Target, an isochorismatase-like domain-containing protein from Pseudomonas fluorescens: MHQALPIIDIQPSFTPPQWLIDGTRTLIGTLPSAATVERHDESKTPFQKQLGWHPAPDDDSLIQADRIFIKHGYAPSPQTIEFLQSLKVERVLVCGLQTDTCCLAAGFALFGRREQRQPYPHCAAH

Starting binder, an 87-residue minibinder: PGPIAEKIILLSENPTEEDMERYRKLREELRKKFEKVAAEKGAKFMLAVDRSPAGYAYYLVMIMAESEEKAKKLVDEIVERIKKILQ

Predicted complex (target, then binder):
Amino acid sequence: MHQALPIIDIQPSFTPPQWLIDGTRTLIGTLPSAATVERHDESKTPFQKQLGWHPAPDDDSLIQADRIFIKHGYAPSPQTIEFLQSLKVERVLVCGLQTDTCCLAAGFALFGRREQRQPYPHCAAH
Amino acid sequence: PGPIAEKIILLSENPTEEDMERYRKLREELRKKFEKVAAEKGAKFMLAVDRSPAGYAYYLVMIMAESEEKAKKLVDEIVERIKKILQ
Repeated sequence: MHQALPIIDIQPSFTPPQWLIDGTRTLIGTLPSAATVERHDESKTPFQKQLGWHPAPDDDSLIQADRIFIKHGYAPSPQTIEFLQSLKVERVLVCGLQTDTCCLAAGFALFGRREQRQPYPHCAAH
Repeated sequence: PGPIAEKIILLSENPTEEDMERYRKLREELRKKFEKVAAEKGAKFMLAVDRSPAGYAYYLVMIMAESEEKAKKLVDEIVERIKKILQ
């Protein structure tokens, strides 16, 4: 096993383009996968105050991944990171939203990446 | 890997494309400065710039450190320093 598929916030609240949904779905079943879902909790991540917008508190993944993890913040949850690290892969292929924030945050959390360079660039959208 | 703390700095609610380019250039300078600051304390630093769905421009600051307490303290310190630079 050489790669895993972290899927970042492909959920209705972020209005992902169909090509991202379709592209991510073609990868399901080819790699072990984990999807994150941002469910709004203003007390934990005050998106409304900070960004003038927030996802639904009961949102859900549009991608049927092997694992689905709820998060309340930009980085993946510790449970998401633990799962992905348990797979002992050499690389991850990140799909999701948004390339410059939550996808970058996933790379930082997993590998300490501080610049945007993904081992496999996209399925990522702004 | 280690505990992460994160914080947002709101830049503007209706940025022009010129504003966004300025924010991206400044991000690169701030990244270089504060990567060194974090490294001196045994921590890792990430700075992202983006727009929210409502169009707000922001910086996302992240610190990975040996403990959650250290990460929170350092992210707060760096955010305050960035805010002063932005004045």

The site runs from the target's Gln50 to Trp53 segment, past Tyr74 and Thr101, to a hydrophobic helical patch of Leu104, Ala105, Phe108 and Ala109. The binder lays a three-stranded sheet across this surface, while its first helix forms salt bridges with target Arg114 and Glu115. All structures and binding effects described here are computed predictions, not measurements.

## Design 1: position 56

Mutating tyrosine 56 to arginine in the binder is expected to leave affinity about the same. Tyr56, on the third strand, packs against target Leu51 and Gly52. Arginine keeps both contacts and hydrogen-bonds to the backbone of target Lys49 and Gln50. The new bonds may only offset the loss of the aromatic ring, and the starting design stays in place.

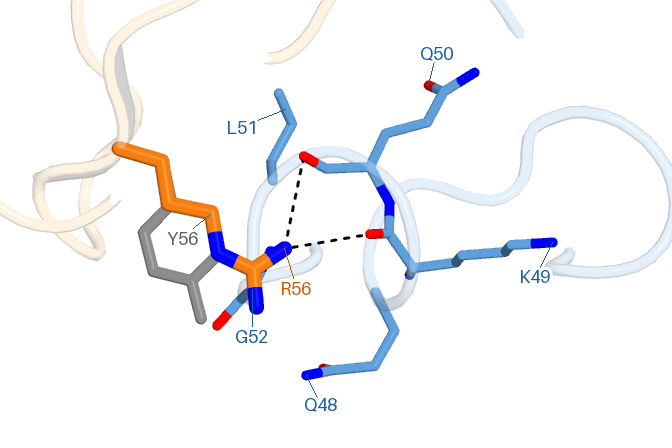
Tyrosine 56 to arginine near target Lys49 to Gly52, with the old side chain gray, the new one orange and target residues blue. These views use one predicted model apiece and draw its polar contacts as dashes; the text follows the consensus of the predictions, so the two can differ.

## Design 2: position 8

Bearing isoleucine 8 to tyrosine, the binder is predicted to bind more strongly. Ile8, on the first strand, rests against target Gln50 and Tyr74. Tyrosine packs on Gln50 and Leu51 instead and hydrogen-bonds to the Gln50 backbone, while binder Glu6 loses its bonds to the backbone of target Tyr74 and Ala75. A longer side chain with a polar tip probably suits this exposed stretch of main chain. This becomes the best design so far.

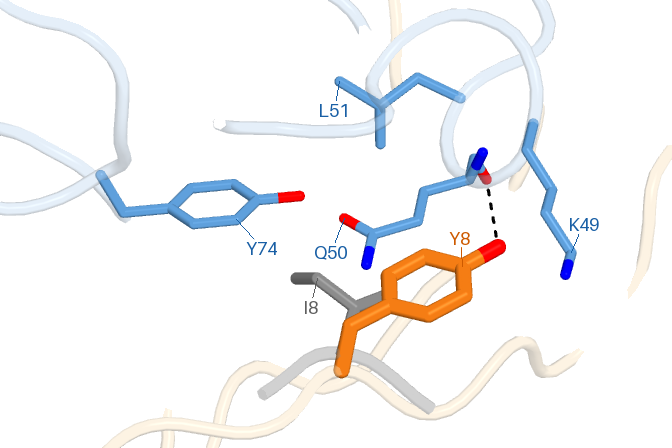
Isoleucine 8 to tyrosine beside target Gln50, Leu51 and Tyr74.

## Design 3: position 46

When methionine 46 is changed to leucine, predicted binding weakens. Both side chains reach from the second strand to target Leu104 and Phe108, and binder Glu6 even regains its hydrogen bonds, so the contacts do not explain the drop. Flexible, unbranched methionine may simply fit better. Met46 stays.

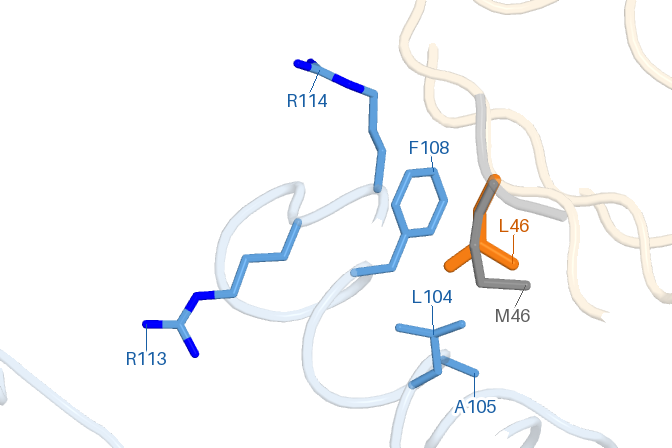
Methionine 46 to leucine facing target Leu104, Ala105 and Phe108.

## Design 4: positions 1 and 27

Proline 1 to tyrosine, together with arginine 27 to glutamine, is expected to lower affinity. The terminal Pro1 only grazes the target, whereas tyrosine packs on target Leu110 and Phe111 and hydrogen-bonds to the Leu110 backbone. In the first helix, Gln27 loses arginine's faint contact with target Leu104 and Arg114. The added contacts do not account for the decline, and neither mutation is kept.

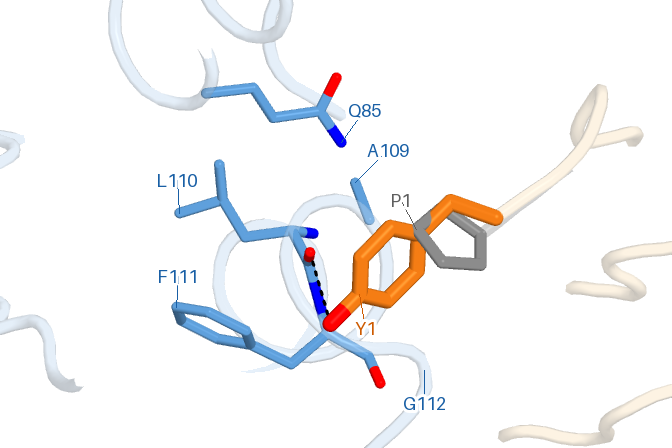
Proline 1 to tyrosine near target Ala109, Leu110 and Phe111.

## Design 5: positions 10 and 31

With leucine 10 to tyrosine and arginine 31 to histidine, the binder is predicted to bind about as strongly as the best design so far. Leu10, on the first strand, brushes target Gln50, and tyrosine finds no stable partner. His31 gives up the helix's salt bridge to target Glu115 and just skims Arg114. That bridge may be worth little, as is common for exposed ion pairs, though the return of binder Glu6's hydrogen bonds could mask a cost. The pair is not carried forward.

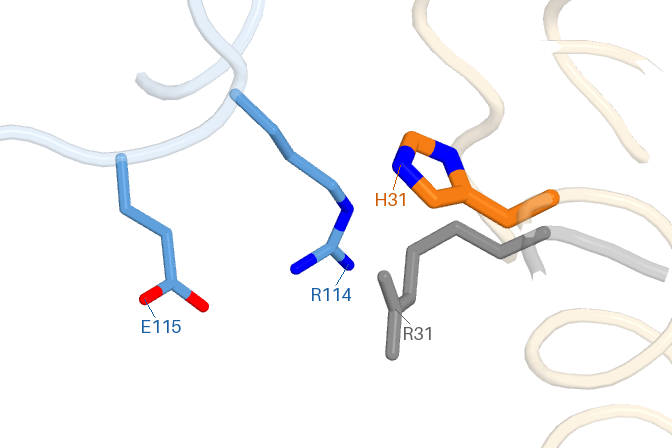
Arginine 31 to histidine near target Arg114 and Glu115.

## Design 6: positions 4 and 58

When isoleucine 4 to threonine and tyrosine 58 to arginine are applied, binding should weaken sharply. Ile4 covers target Phe108 and Ala109 from the first strand, and Tyr58 meets target Leu51, Tyr74 and Thr101 from the third. The variant has no reliably placed complex, so its contacts cannot be read. Both mutations put more polar groups on largely nonpolar surface, and either could be responsible. Both are dropped.

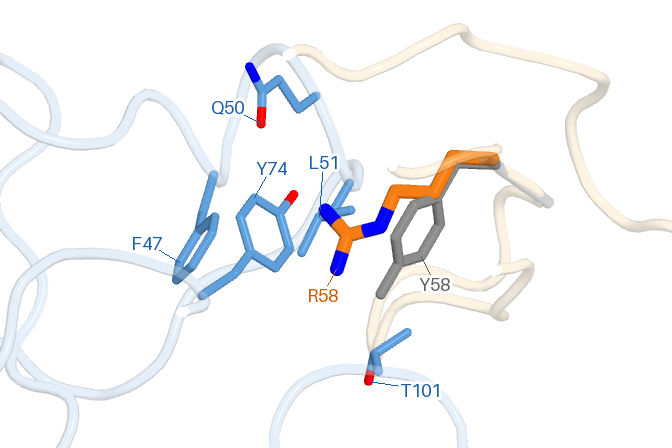
Tyrosine 58 to arginine, overlaid on the earlier design's pose, near target Leu51, Tyr74 and Thr101.

## Design 7: position 48

Alanine 48 to lysine in the binder is expected to lower affinity greatly. Ala48, on the second strand, sits against target Thr101. Lysine keeps that contact and forms a salt bridge with target Asp100, but binder Tyr8 loses its hydrogen bond and binder Asp50 stops packing on Thr101. A long, charged side chain probably crowds this spot and shifts its neighbours. Ala48 stays.

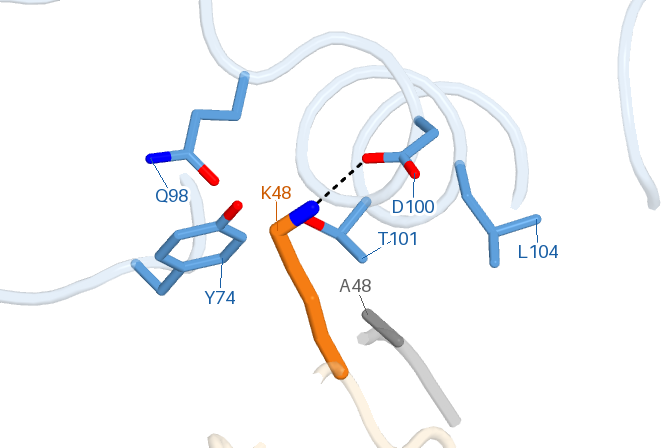
Alanine 48 to lysine beside target Asp100, Thr101 and Leu104.

## Design 8: positions 50 and 56

Bearing aspartate 50 to serine and tyrosine 56 to arginine, the binder is predicted to bind more strongly. On the second strand, Ser50 still packs on target Thr101 but hydrogen-bonds to target Gln98 in place of Thr101. It also removes a negative charge that lay close to target Asp100 in the starting design. Arg56 again bonds to the backbone of target Lys49 and Gln50.

Arginine made little difference in Design 1, which suggests that serine contributes, but that design lacked Tyr8 and serine is not tested alone. The pair joins Tyr8 in the best design so far.

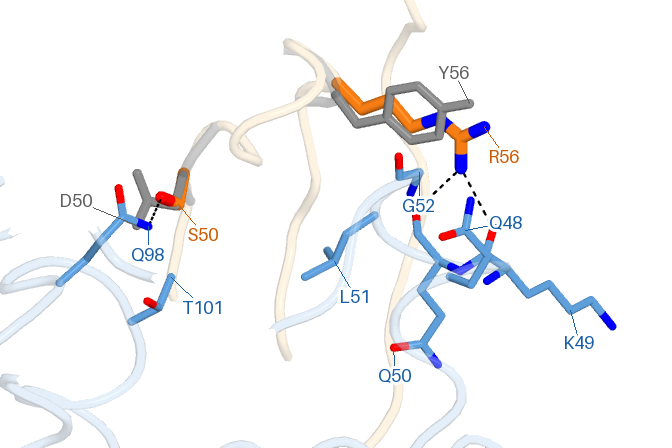
Aspartate 50 to serine and tyrosine 56 to arginine, with target Lys49, Gln50, Leu51, Gln98 and Thr101.

## Design 9: position 46

When methionine 46 to leucine is applied to this new background, predicted binding weakens. Met46 here touches target Leu104, Ala105 and Phe108. Leucine misses Ala105, and binder Ala48 comes off target Thr101. Together with Design 3, this suggests that methionine's reach and shape matter beyond its hydrophobicity. Met46 is retained.

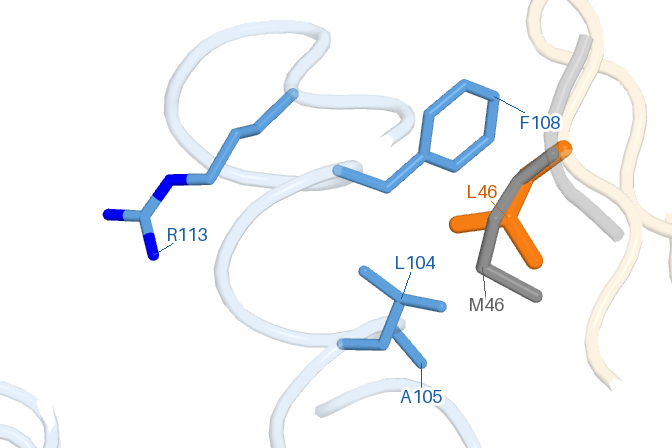
Methionine 46 to leucine against target Leu104, Ala105 and Phe108.

## Design 10: position 35

Glutamate 35 to proline is expected to leave affinity roughly intact. Glu35, in the first helix, forms a salt bridge with target Arg114, and proline keeps only the packing against it. As in Design 5, an ion pair from this helix appears dispensable. Proline, which tends to strain helices, brings no predicted gain and is not adopted.

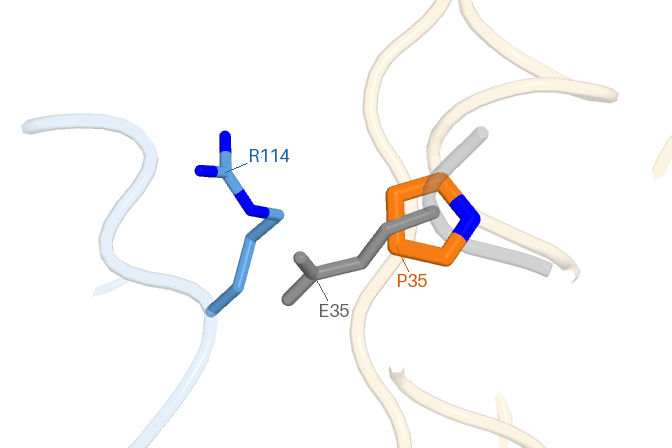
Glutamate 35 to proline next to target Arg114.

## Design 11: position 60

With leucine 60 to glycine, the binder is predicted to bind far less strongly. Leu60, on the third strand, packs on target Tyr74, and the glycine variant yields no dependable binding pose. Removing the side chain probably leaves a gap against the ring, and glycine may also loosen the strand. Leu60 stays.

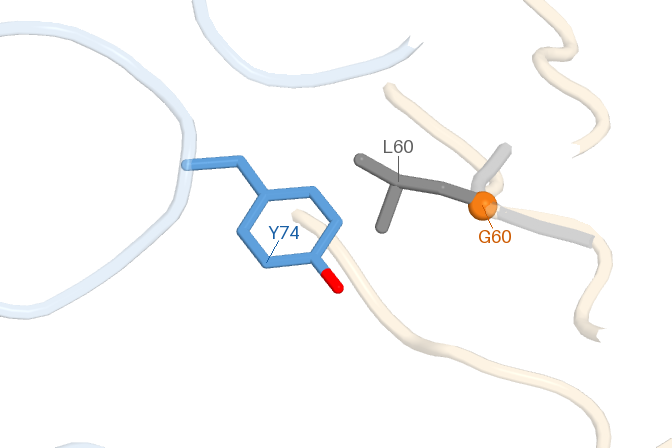
Leucine 60 to glycine opposite target Tyr74.

## Design 12: position 60

When leucine 60 is changed to isoleucine, binding should weaken. Isoleucine keeps the contact with target Tyr74 and adds one with Thr101, but binder Tyr8 and Ser50 lose their hydrogen bonds and binder Tyr58 leaves Thr101. Branching close to the backbone may disturb the surrounding fit. The position seems to need both leucine's bulk and its shape, and leucine remains.

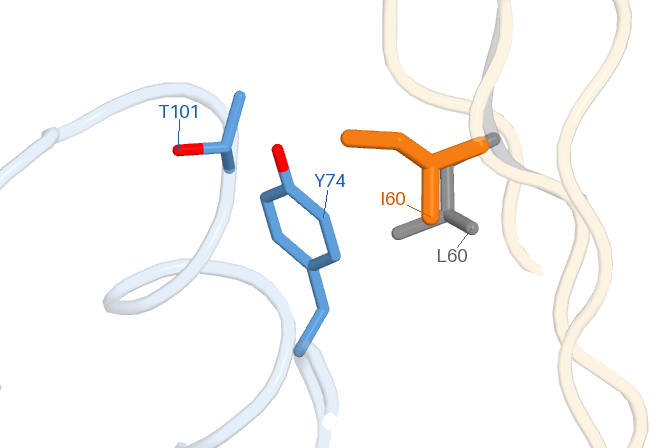
Leucine 60 to isoleucine near target Tyr74 and Thr101.

## Design 13: positions 44 and 56

Lysine 44 to arginine, with arginine 56 to methionine, is expected to lower affinity greatly. On the second strand, Arg44 packs on target Phe108 as lysine does, but brings its positive charge near target Arg114. Met56 keeps the contact with target Leu51 but cannot make arginine's hydrogen bonds, and binder Arg31 loses its salt bridge. Repulsion and lost bonds could both contribute. Neither mutation is kept.

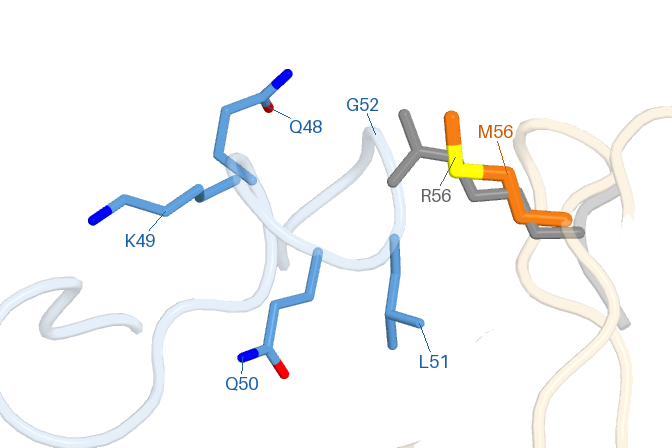
Arginine 56 to methionine beside target Lys49, Gln50 and Leu51.

## Design 14: positions 1 and 6

Bearing proline 1 to serine and glutamate 6 to arginine, the binder is predicted to bind less strongly. Ser1, like proline, only brushes target Gln85 and Ala109. Glu6, on the first strand, makes slight contact with target Tyr74 and Ala75, whereas arginine packs on Tyr74 and hydrogen-bonds to target Thr45. These gains leave the decline unexplained, and the pair is set aside.

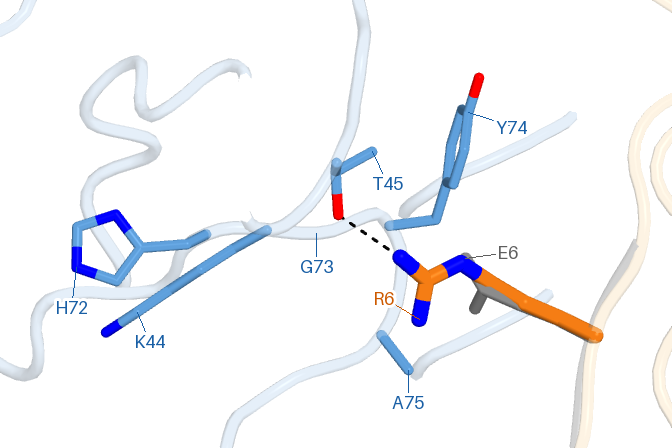
Glutamate 6 to arginine near target Thr45, Tyr74 and Ala75.

## Design 15: positions 46 and 56

When methionine 46 to phenylalanine and arginine 56 to lysine are applied, predicted binding weakens sharply. Phe46 touches the same target residues as methionine, but binder Ala48 leaves target Thr101 and binder Ser50 loses its bond to target Gln98, perhaps because the rigid ring displaces the strand. Lys56 keeps the charge and the packing on target Leu51 without arginine's bonds to the target backbone. The effects cannot be separated, and both mutations are dropped.

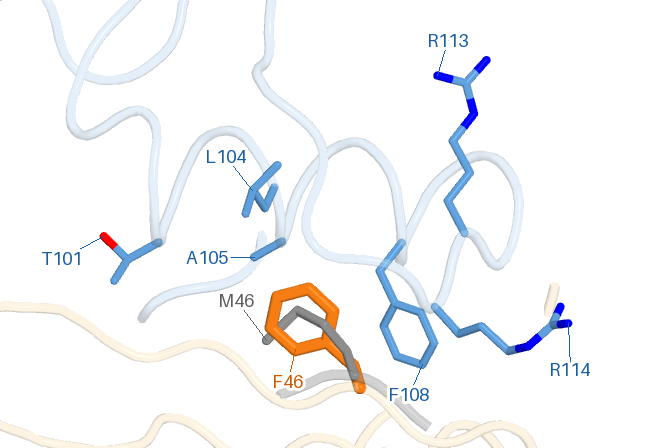
Methionine 46 to phenylalanine facing target Leu104, Ala105 and Phe108.

## Design 16: positions 6 and 47

Glutamate 6 to arginine, with leucine 47 to methionine, is expected to lower affinity greatly. Arg6 again hydrogen-bonds to target Thr45, while second-strand position 47 only skims target Leu104 with either side chain. Binder Arg31 stops packing on target Glu115, which hardly explains so large a drop. Both designs with Arg6 fare worse, though each carries another mutation. Glu6 and Leu47 stay.

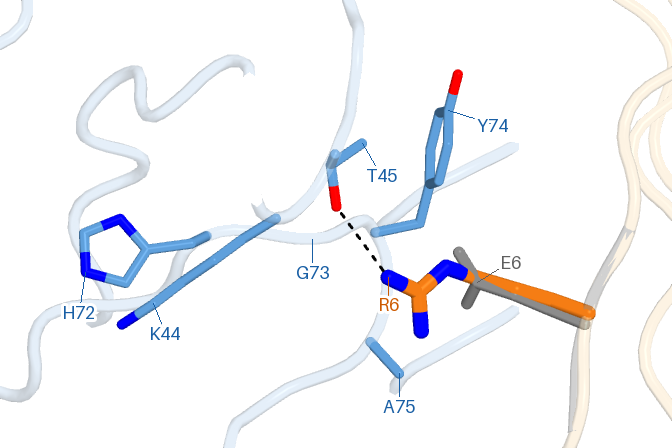
Glutamate 6 to arginine with target Lys44, Thr45 and Tyr74.

## Design 17: positions 45 and 58

With phenylalanine 45 to leucine and tyrosine 58 to phenylalanine, the binder is predicted to bind less strongly. Position 45, on the second strand, stays at the fringe of target Phe108 and Arg114, and Phe58 keeps tyrosine's packing on target Leu51 and Thr101. However, binder Ala48 loses Thr101 and binder Ser50 loses its hydrogen bond. Either mutation might subtly reposition the sheet, and neither is carried forward.

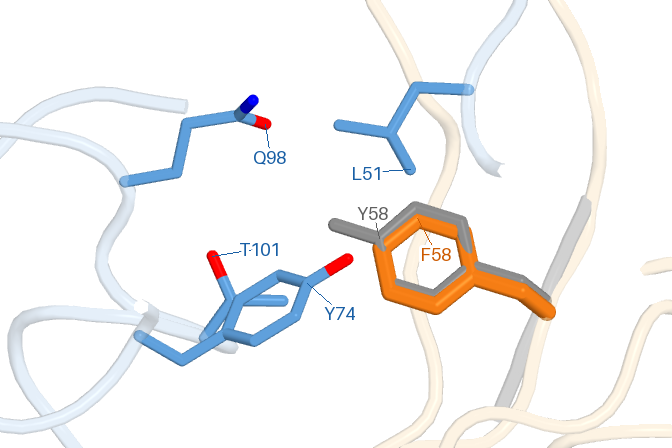
Tyrosine 58 to phenylalanine among target Leu51, Tyr74, Gln98 and Thr101.

## Design 18: positions 45 and 54

When phenylalanine 45 to glutamate and alanine 54 to leucine are applied, binding should weaken sharply. Glu45 gains a hydrogen bond to target Arg114 through its backbone. In the loop between the second and third strands, Leu54 trades alanine's contact with target Gly52 for one with Trp53, and binder Ala48 again leaves target Thr101. Losing phenylalanine may unsettle the binder's own packing, or leucine may crowd the loop. Both are dropped.

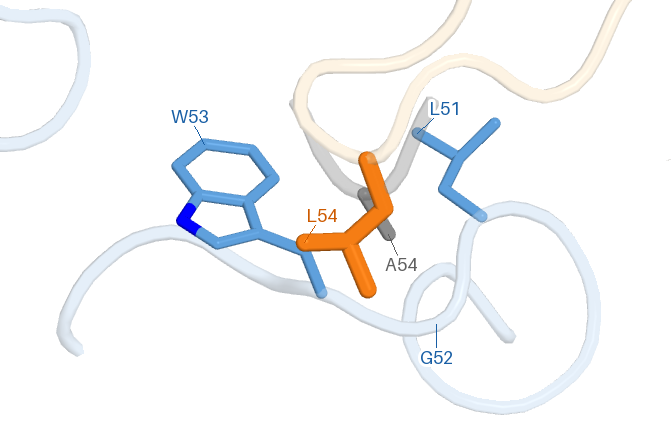
Alanine 54 to leucine beside target Leu51, Gly52 and Trp53.

## The resulting binder

The best design overall is Design 8: PGPIAEKYILLSENPTEEDMERYRKLREELRKKFEKVAAEKGAKFMLAVSRSPAGRAYYLVMIMAESEEKAKKLVDEIVERIKKILQ

It carries isoleucine 8 to tyrosine, aspartate 50 to serine and tyrosine 56 to arginine. It is predicted to bind far more strongly than the starting binder, with a confidently modelled interface.

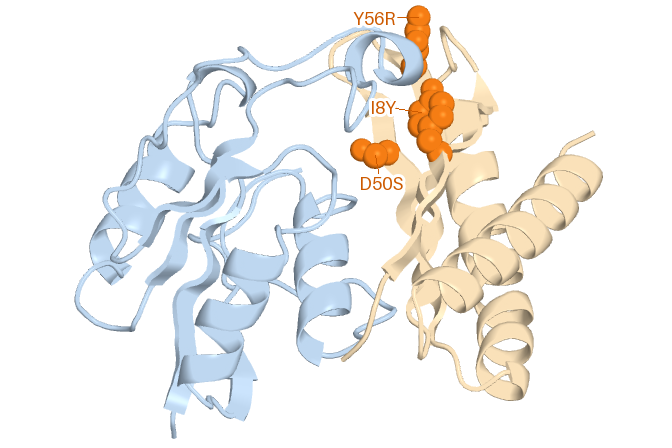
The final complex, with the target pale blue, the binder pale orange and the side chains that differ from the start as orange spheres.

## What this target wants

The predictions favor a closely fitted, hydrophobic sheet face. Binder Ile4, Met46, Met62 and Met64 cover the patch around target Phe108, Leu60 meets target Tyr74, and Tyr58 spans target Leu51 and Thr101. Where tested singly, shape matters: methionine is preferred to leucine at 46, and leucine to isoleucine or glycine at 60.

Near target Gln98, Asp100 and Thr101, the predictions favor small, uncharged side chains, namely Ala48 and, with less certainty, Ser50. Along target Lys49 to Leu51, they favor long side chains that both pack and hydrogen-bond to the backbone, as Tyr8 and Arg56 do. The helix salt bridges from binder positions 31 and 35 appear less important.

The clearest things to avoid are lysine at 48 and glycine at 60. Paired mutations also argue, more tentatively, against arginine at 6, methionine or lysine at 56, and more polar residues at 4 and 58. A new salt bridge or hydrogen bond does not by itself improve predicted binding, especially when the neighbouring contacts are lost in exchange.